Nanobody substitutions against a GmrSD domain protein

The target is the GmrSD restriction endonucleases N-terminal domain-containing protein from Gammaproteobacteria.

Target sequence: MINLDEFKPPYEVYIDKSTIYHFLSLNNEGALNFDQPYQRAYEWETKEQQAFLNSLLAGHDIGKVAVSAHETNPHLINVVDGKQRLTTGLKFFAGELPFLHEGKEWFFNNPKHFSLPDQRELKKRTLTQAMLAYKSGKGVSLVDQVDYFERINYSGKPLPKEHFEKLQVLRTQIEA

Starting nanobody, numbered sequentially along the chain: EVQLVESGGGLVQAGGSLRLSCVASGINSGLRLAAWYRQPPGNERDWVATITDSGPDYADSVKGRFTVSRDNAKNTLYLQMNSLEPEDTATYYCWDELRFIWGQGTLVTVSS

Modelled complex:
């Protein structure tokens, strides 16, 4: 008989809804950390960016981000998973990445492009937030962030060999 | 939009008690990962107590005197403060860690 306790990680995952616009506010305060050692660089190009923005505009499910409070600095938040998705949304709401439609560039912050009522509607679009925390409420360690990252990224497709090897080296360095 | 509003602060003599409340508006899922912090005059914000789905945890300086609790049906976090000391004088802040939101604070003054 399977013992489910053997499969439990040492941390909890709290699921809730949030908005990319709330994360924009946090990013403007300098609170978001995207650059943990296990993260890939921002890789999305125009095709992926525009597909994501199309889903955002349509009110479709725009996916999930995973976060954890920083281990020792309560003003910092680690983005554990969903960097590509969140970064794209942040760029759009900051007015840095346009939506491409009918051969034109449409910028969020320009009221001639998106009316003020539509801007308010788009700010309310939700995504799923997974918050990682220990039972004490503390944000999880780097080792446990890597553990979560591997679990999520191995659930459907293997990581590229290069990235997998990087994670294993990182685990060895953390655990030493 | 989610907002946290603290209440229940005031002036109390040493040895007295106060109960603080923090009401969250704009949510229906409750305060599942939440804490109390305090900022003494001229000092940094210090952790006081946390409540999670696994139960409460406390800073050593308040353990046995303070009790954190919550009523998720009312989206309210409580801090029962007993045996108050002048060193407990601070602005007390509610923190919703799940949503990364602070309240505005409520002042507690403990006179000797």
């Amino acid at each position: 008989m399977i013992n489910l306790d053997e499969f439990k990680p040492p941390y909890e995952v709290y699921i809730d809804k949030s908005t990319i616009y709330h994360f924009l506010s946090l990013n403007n305060e300098g609170a978001l950390n995207f650059d943990q050692p296990y993260q890939r660089a921002y890789e999305w190009e125009t095709k992926e960016q525009q597909a994501f923005l199309n889903s955002l505009l349509a009110g479709h499910d725009i996916g999930k981000v995973a976060v954890s409070a920083h281990e020792t600095n309560p003003h910092l938040i680690n983005v554990v998973d969903g960097k590509q998705r969140l970064t794209t949304g942040l760029k759009f709401f900051a007015g840095e990445l346009p939506f491409l439609h009918e051969g034109k560039e449409w910028f969020f912050n320009n009221p001639k492009h998106f009316s003020l009522p539509d801007q308010r509607e788009l700010k309310k679009r939700t995504l799923t937030q997974a918050m990682l925390a220990y039972k004490s409420g503390k944000g999880v360690s780097l080792v446990d962030q890597v553990d979560y990252f591997e679990r999520i990224n191995y659930s459907g497709k293997p990581l590229p060999k290069e990235h997998f090897e990087k994670l294993q080296v990182l685990r060895t360095q953390i655990e030493a | 939009e989610v907002q946290l509003v603290e209440s229940g602060g005031g002036l109390v003599q040493a040895g007295g008690s106060l109960r603080l409340s923090c009401v969250a508006s704009g949510i229906n899922s409750g305060l599942r990962l939440a804490a109390w912090y305090r900022q003494p005059p001229g000092n940094e914000r210090d952790w006081v107590a946390t409540i999670t789905d696994s139960g409460p945890d406390y800073a050593d300086s308040v353990k046995g005197r303070f009790t954190v609790s919550r009523d998720n049906a009312k989206n309210t976090l409580y801090l029962q403060m007993n045996s108050l000391e002048p060193e407990d004088t601070a602005t007390y802040y509610c923190w919703d860690e799940l949503r990364f939101i602070w309240g505005q604070g409520t002042l507690v003054t403990v006179s000797s």

All structures and changes in binding described here are computed, and none is measured.

1. Problem: Do Thr50→Asn, Ser54→Trp and Arg99→Tyr together push the binder's predicted affinity up or down? Solution: Down, so the starting design remains the baseline, meaning the best design so far. In CDR2, Asn50 gains a hydrogen bond to the backbone of target Ser136, and Trp54 adds contact with target Glu12. In CDR3, Tyr99 offers only a hydrogen bond where arginine formed a salt bridge with target Asp16. Losing that charge pairing may outweigh the gains, though the substitutions are not tested separately.

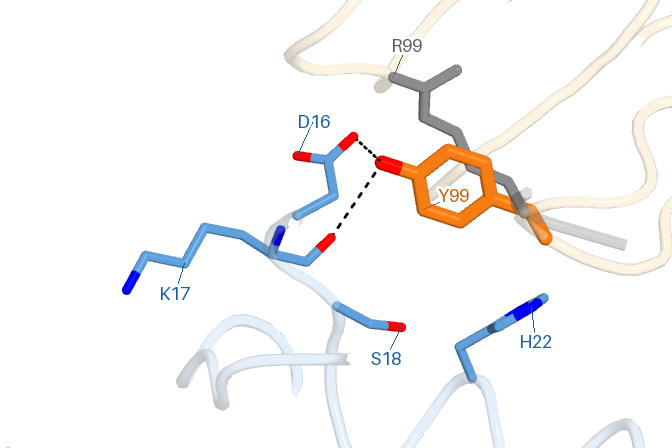
Arg99→Tyr beside target Asp16 and His22, with the old side chain gray, the new one orange and target residues blue. Here and below, any dashes link polar atoms that lie close in one sampled model; the description keeps to bonds found in a majority of the models.

2. Problem: Is the variant with Ser29→Asn, Thr52→Tyr and Leu98→Gln predicted to be a poorer binder than the baseline? Solution: Yes, far poorer, and it cannot be placed reliably on the target. In the baseline, Ser29 in CDR1 grazes target Asp16, Thr52 hydrogen-bonds to the backbone of target Lys135, and Leu98 rests against target Asp16 and Met131. Bulk at 52 or polarity at 98 could be responsible.

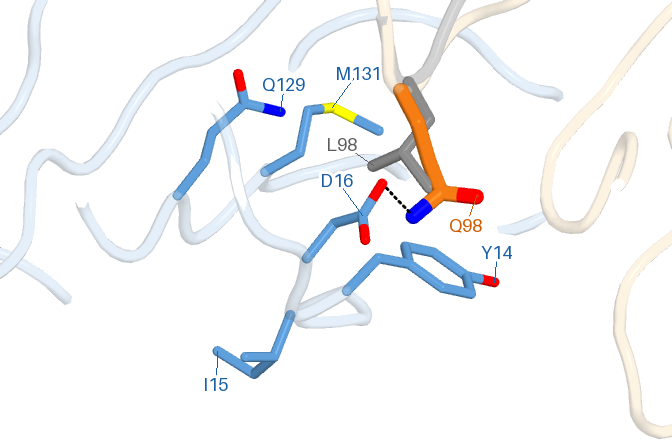
Leu98→Gln near target Tyr14, Asp16, Gln129 and Met131.

3. Problem: Describe how the Thr52→Ile variant is expected to bind compared with the baseline. Solution: Much more weakly. Isoleucine touches target Tyr14 and Lys135 but lacks a hydroxyl, so the hydrogen bond to the Lys135 backbone disappears. Binder neighbors Asp53 and Ser54 lose their contacts too, suggesting that this bond holds CDR2 in place.

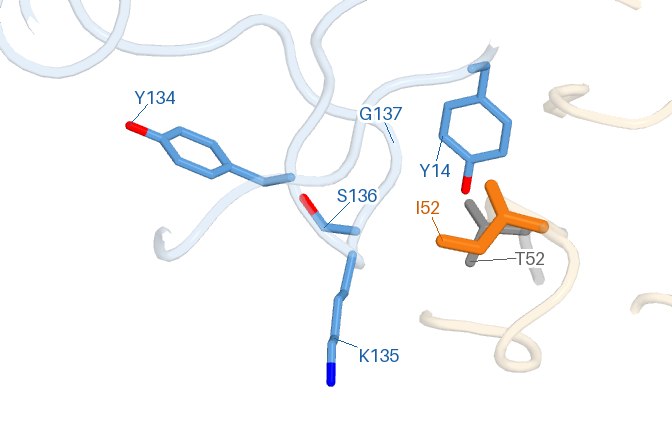
Thr52→Ile near target Tyr14, Lys135 and Ser136.

4. Problem: Which way does Phe100→Ile, in CDR3, move the predicted affinity? Solution: Up, and this variant becomes the baseline. Isoleucine gives up target Val67 but keeps the hydrophobic contacts with target Leu26, Ile77 and Met131, and its backbone now hydrogen-bonds to target His22. Binder Tyr37, Arg45 and Trp95 reach target Pro74, His75 and Ile77, respectively, although binder Asp53 and Ser54 lose contact. The smaller side chain may let this face of the nanobody settle closer.

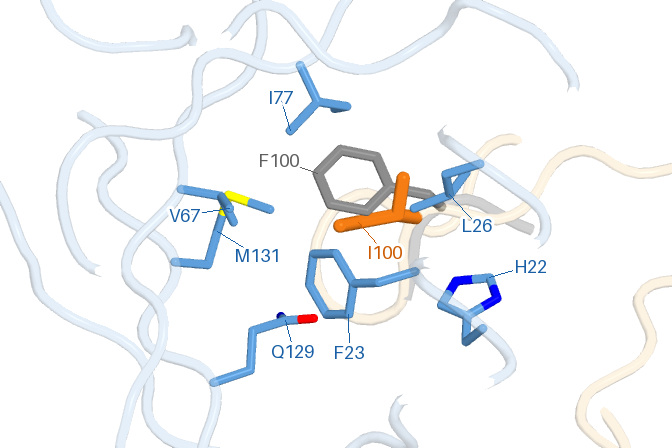
Phe100→Ile among target His22, Leu26, Val67, Ile77 and Met131.

5. Problem: Do Asn28→Thr, Thr50→His and Glu97→Gln make a poorer binder than the baseline in the prediction? Solution: No, a better one, and all three are carried forward. His50 lies against target Ser136 and Gly137, which threonine only brushed, and hydrogen-bonds to the Gly137 backbone. Gln97 in CDR3 bonds to that backbone too, keeping contact with target Met131 while leaving Ala69. Position 28 has no lasting contact either way. The new bonds plausibly help, but this trial cannot divide the credit.

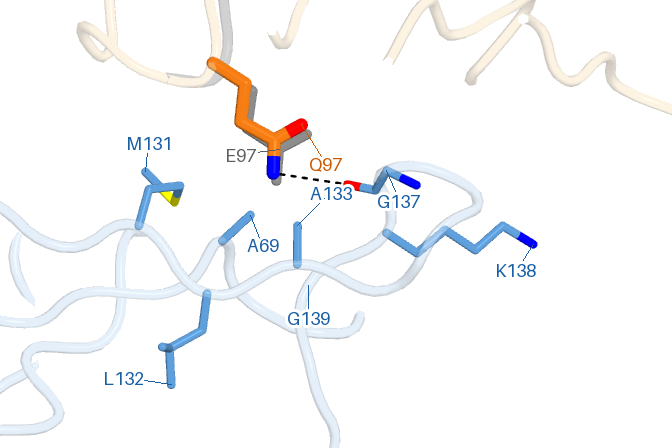
Glu97→Gln near target Ala69, Met131 and Gly137.

6. Problem: How does the modelled binding of the Ile101→Thr variant compare with the baseline? Solution: It is about the same, and Ile101 stays. This CDR3 isoleucine leans on target His22, which threonine hardly reaches, so the contact seems to contribute little.

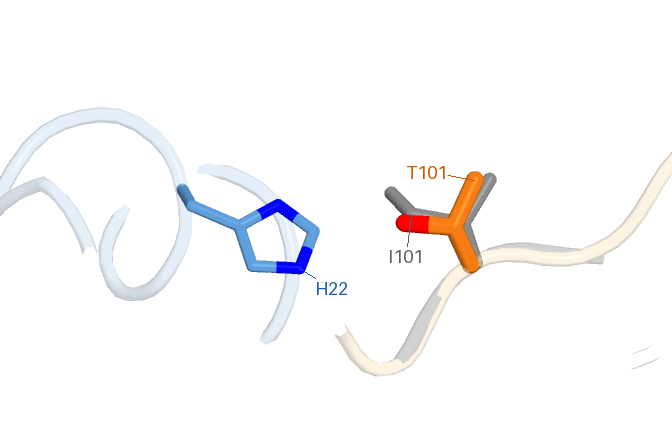
Ile101→Thr beside target His22.

7. Problem: Does combining His50→Thr, Asp53→Glu and Ile100→Phe raise or lower the expected affinity? Solution: It lowers it sharply. Thr50 loses the bond to target Gly137. Phe100 touches more of the hydrophobic patch but loses the backbone bond to target His22, while Glu53 meets target Tyr14 as aspartate did. The two reversions are the likelier causes, and trial 4 already counts against phenylalanine.

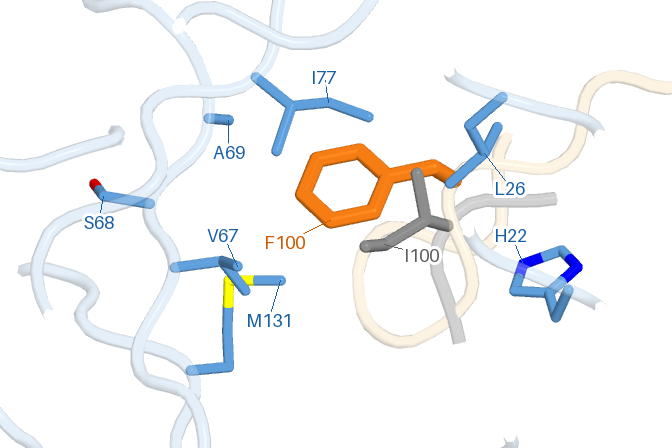
Ile100→Phe among target His22, Leu26, Val67, Ala69, Ile77 and Met131.

8. Problem: Is the Gln97→Leu variant predicted to bind more poorly than the baseline? Solution: Yes, more poorly. Leucine cannot make glutamine's hydrogen bond to the backbone of target Gly137, and it only skims target Met131. Binder Asp53 also loses its hold on target Tyr14. The site appears to need a polar tip.

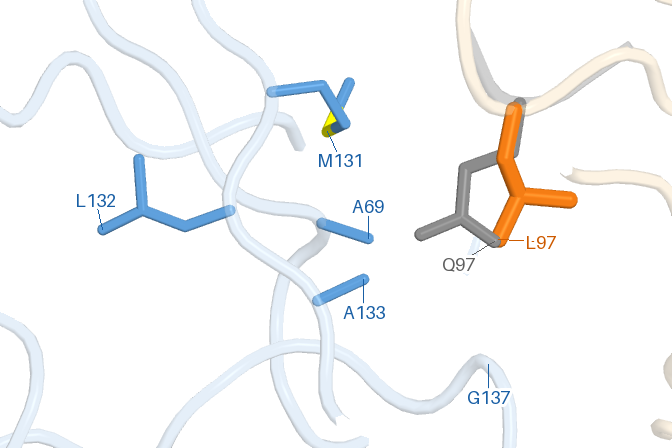
Gln97→Leu near target Met131 and Gly137.

9. Problem: Describe the predicted binding of the variant with Pro56→Thr, Asp57→Thr and Trp95→Phe relative to the baseline. Solution: It binds more tightly and becomes the baseline. In CDR2, Thr57 keeps aspartate's contact with target Ser136 and adds a hydrogen bond to its backbone. Position 56 stays clear of the target, and Phe95 in CDR3 gives up tryptophan's contact with target Ala69. The added bond is a plausible reason, though no variant isolates it.

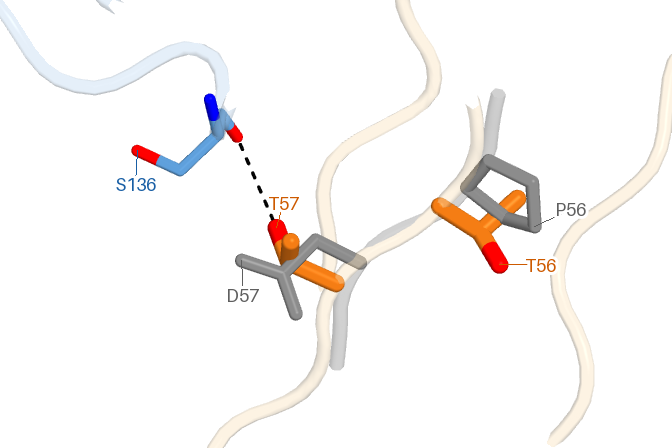
Asp57→Thr and Pro56→Thr near target Ser136.

10. Problem: Does Gln97→Met push the computed affinity up or down? Solution: Down. Methionine brushes target Ala69, Met131, Ala133 and the Gly137 to Gly139 stretch, but loses the Gly137 hydrogen bond. As with leucine, loose nonpolar contact seems a poor substitute for the amide.

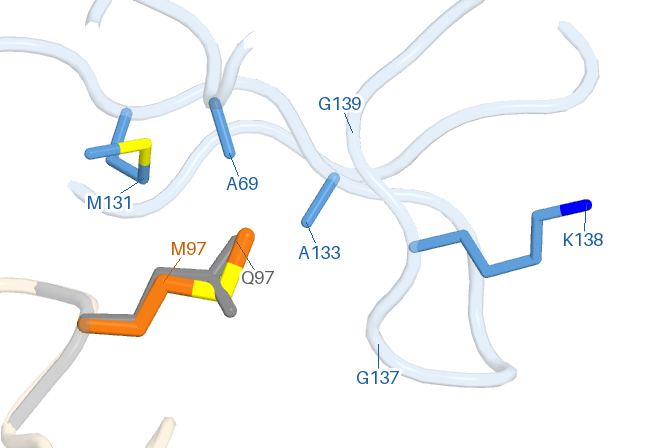
Gln97→Met near target Ala69, Met131, Ala133 and Gly137.

11. Problem: Is the Arg32→Glu variant expected to be a poorer binder than the baseline? Solution: No, a roughly equivalent one, and Arg32 stays. Both side chains lie against target Tyr14, so charge at this CDR1 position appears to matter little.

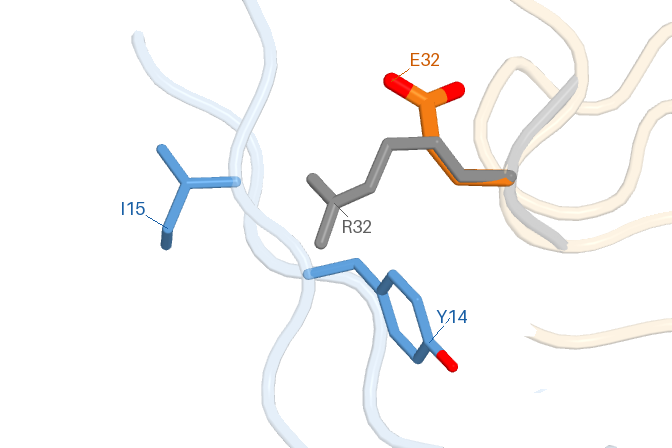
Arg32→Glu beside target Tyr14 and Ile15.

12. Problem: How is the Thr52→Pro variant predicted to bind compared with the baseline? Solution: Far more weakly. Proline sits against target Ser136 and Gly137 without the bond to the Lys135 backbone, and the nanobody shifts. CDR1 gains hydrogen bonds to target Asp16, but binder Leu33 leaves target Tyr14 and Ala133, and binder Tyr37 leaves target Pro74. This again points to Thr52 as an anchor.

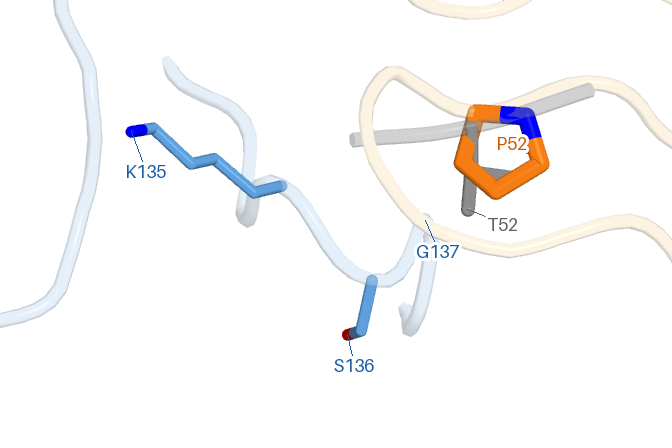
Thr52→Pro near target Lys135, Ser136 and Gly137, with the old binder laid onto the new pose.

13. Problem: In which direction does His50→Thr alone move the predicted affinity? Solution: Down. The shorter threonine scarcely reaches target Ser136 and Gly137 and loses the bond to the Gly137 backbone. Other contacts are unchanged, which supports a contribution from His50 itself.

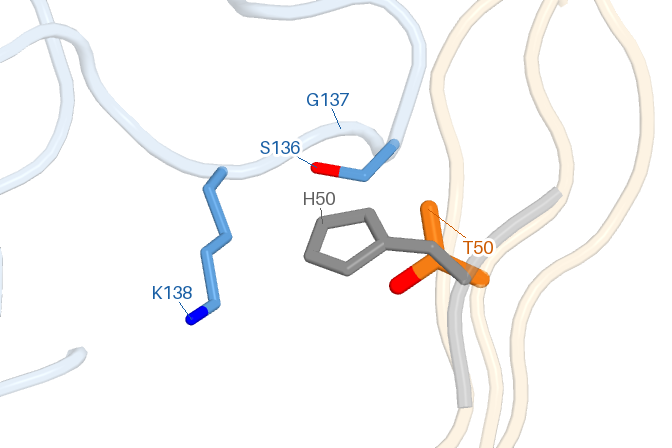
His50→Thr near target Ser136, Gly137 and Lys138.

14. Problem: Do His50→Tyr, Arg99→Gly and Ile100→Asn give a poorer predicted binder than the baseline? Solution: Yes, much poorer, with no dependable binding arrangement. The substitutions replace the side chains that bond to target Gly137, pair with target Asp16 and cover the patch around target Leu26. Any of these changes could contribute.

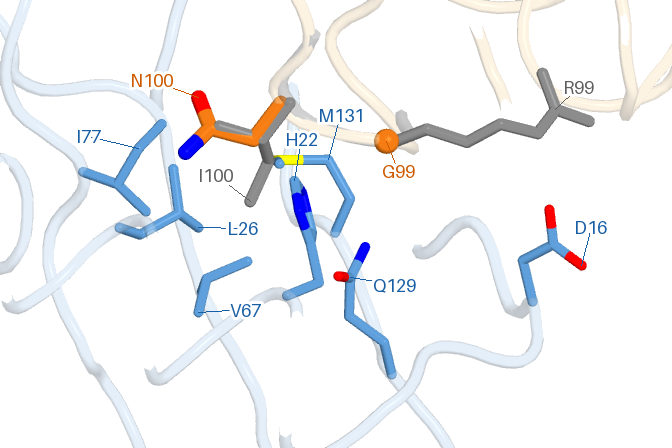
Ile100→Asn and Arg99→Gly near target Asp16, His22 and Leu26, with the variant laid onto the earlier design's pose.

15. Problem: Describe how the variant with His50→Thr, Asp53→Met and Arg99→Ser is expected to bind against the baseline. Solution: Much more weakly. Thr50 again loses the bond to target Gly137, while Met53 keeps contact with target Tyr14. Ser99 retains the backbone bond to target His22 but loses the salt bridge to target Asp16, which binder Arg32 takes up. The drop exceeds that of His50→Thr alone, so the change at 99 or 53 probably adds to it.

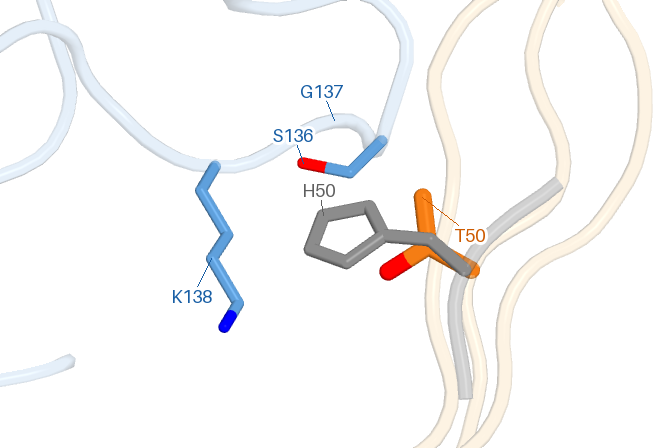
His50→Thr beside target Ser136 and Gly137.

16. Problem: Do Arg32→Lys, Leu98→Asn and Ile100→Leu send the modelled affinity up or down? Solution: Steeply down. Lys32 still meets target Tyr14. Asn98 trades leucine's packing against target Tyr14 and Asp16 for a hydrogen bond to Asp16. Leu100 keeps isoleucine's hydrophobic partners but loses the backbone bond to target His22. Since position 32 tolerates glutamate, the CDR3 changes are the likelier causes.

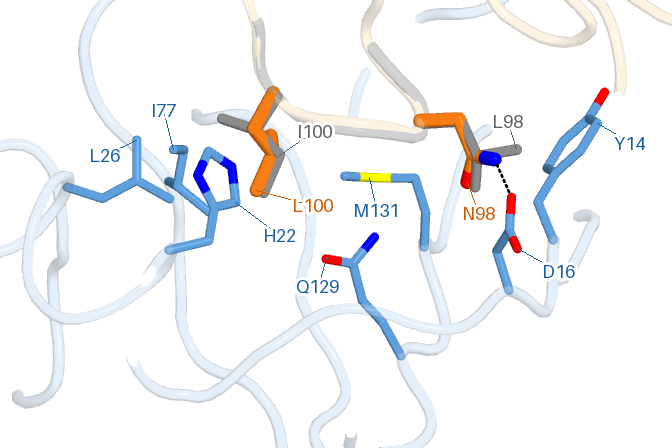
Ile100→Leu and Leu98→Asn near target Tyr14, Asp16, His22, Leu26 and Met131.

The best design overall comes from trial 9. It carries Asn28→Thr, Thr50→His, Pro56→Thr, Asp57→Thr, Trp95→Phe, Glu97→Gln and Phe100→Ile, and is predicted to bind far better than the start, through a confidently modelled interface.

Final sequence: EVQLVESGGGLVQAGGSLRLSCVASGITSGLRLAAWYRQPPGNERDWVAHITDSGTTYADSVKGRFTVSRDNAKNTLYLQMNSLEPEDTATYYCFDQLRIIWGQGTLVTVSS

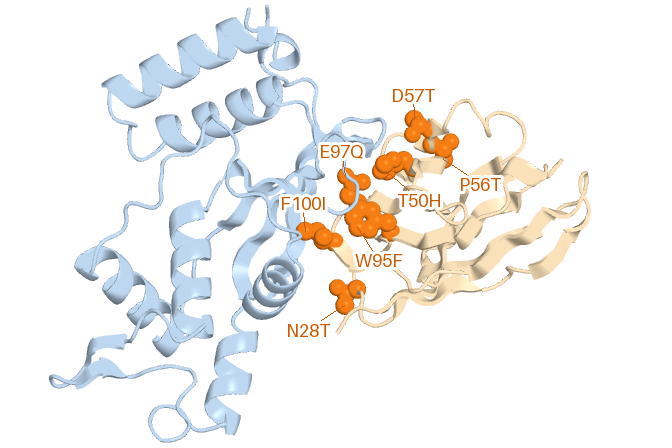
The final complex, with the target pale blue, the binder pale orange and side chains that differ from the start as orange spheres.

Against this target, the predictions favor polar side chains that reach the backbone from target Lys135 to Gly137. Binder Thr52, His50 and Gln97 have the clearest support, and Thr57 may help. For the hydrophobic patch of target Leu26, Ile77 and Met131, they favor isoleucine over phenylalanine at binder position 100. Beside it, they appear to favor a positive Arg99 facing target Asp16 and a nonpolar Leu98, although both are changed only in combinations. Binder Leu33 against target Tyr14, and framework contacts with target Pro74, His75 and Lys138, round out the interface, while binder positions 32 and 101 tolerate the single substitutions tried. The changes to avoid are nonpolar residues at 52 or 97, a short threonine at 50 and an aromatic ring at 100, since added contact does not appear to repay the lost hydrogen bonds.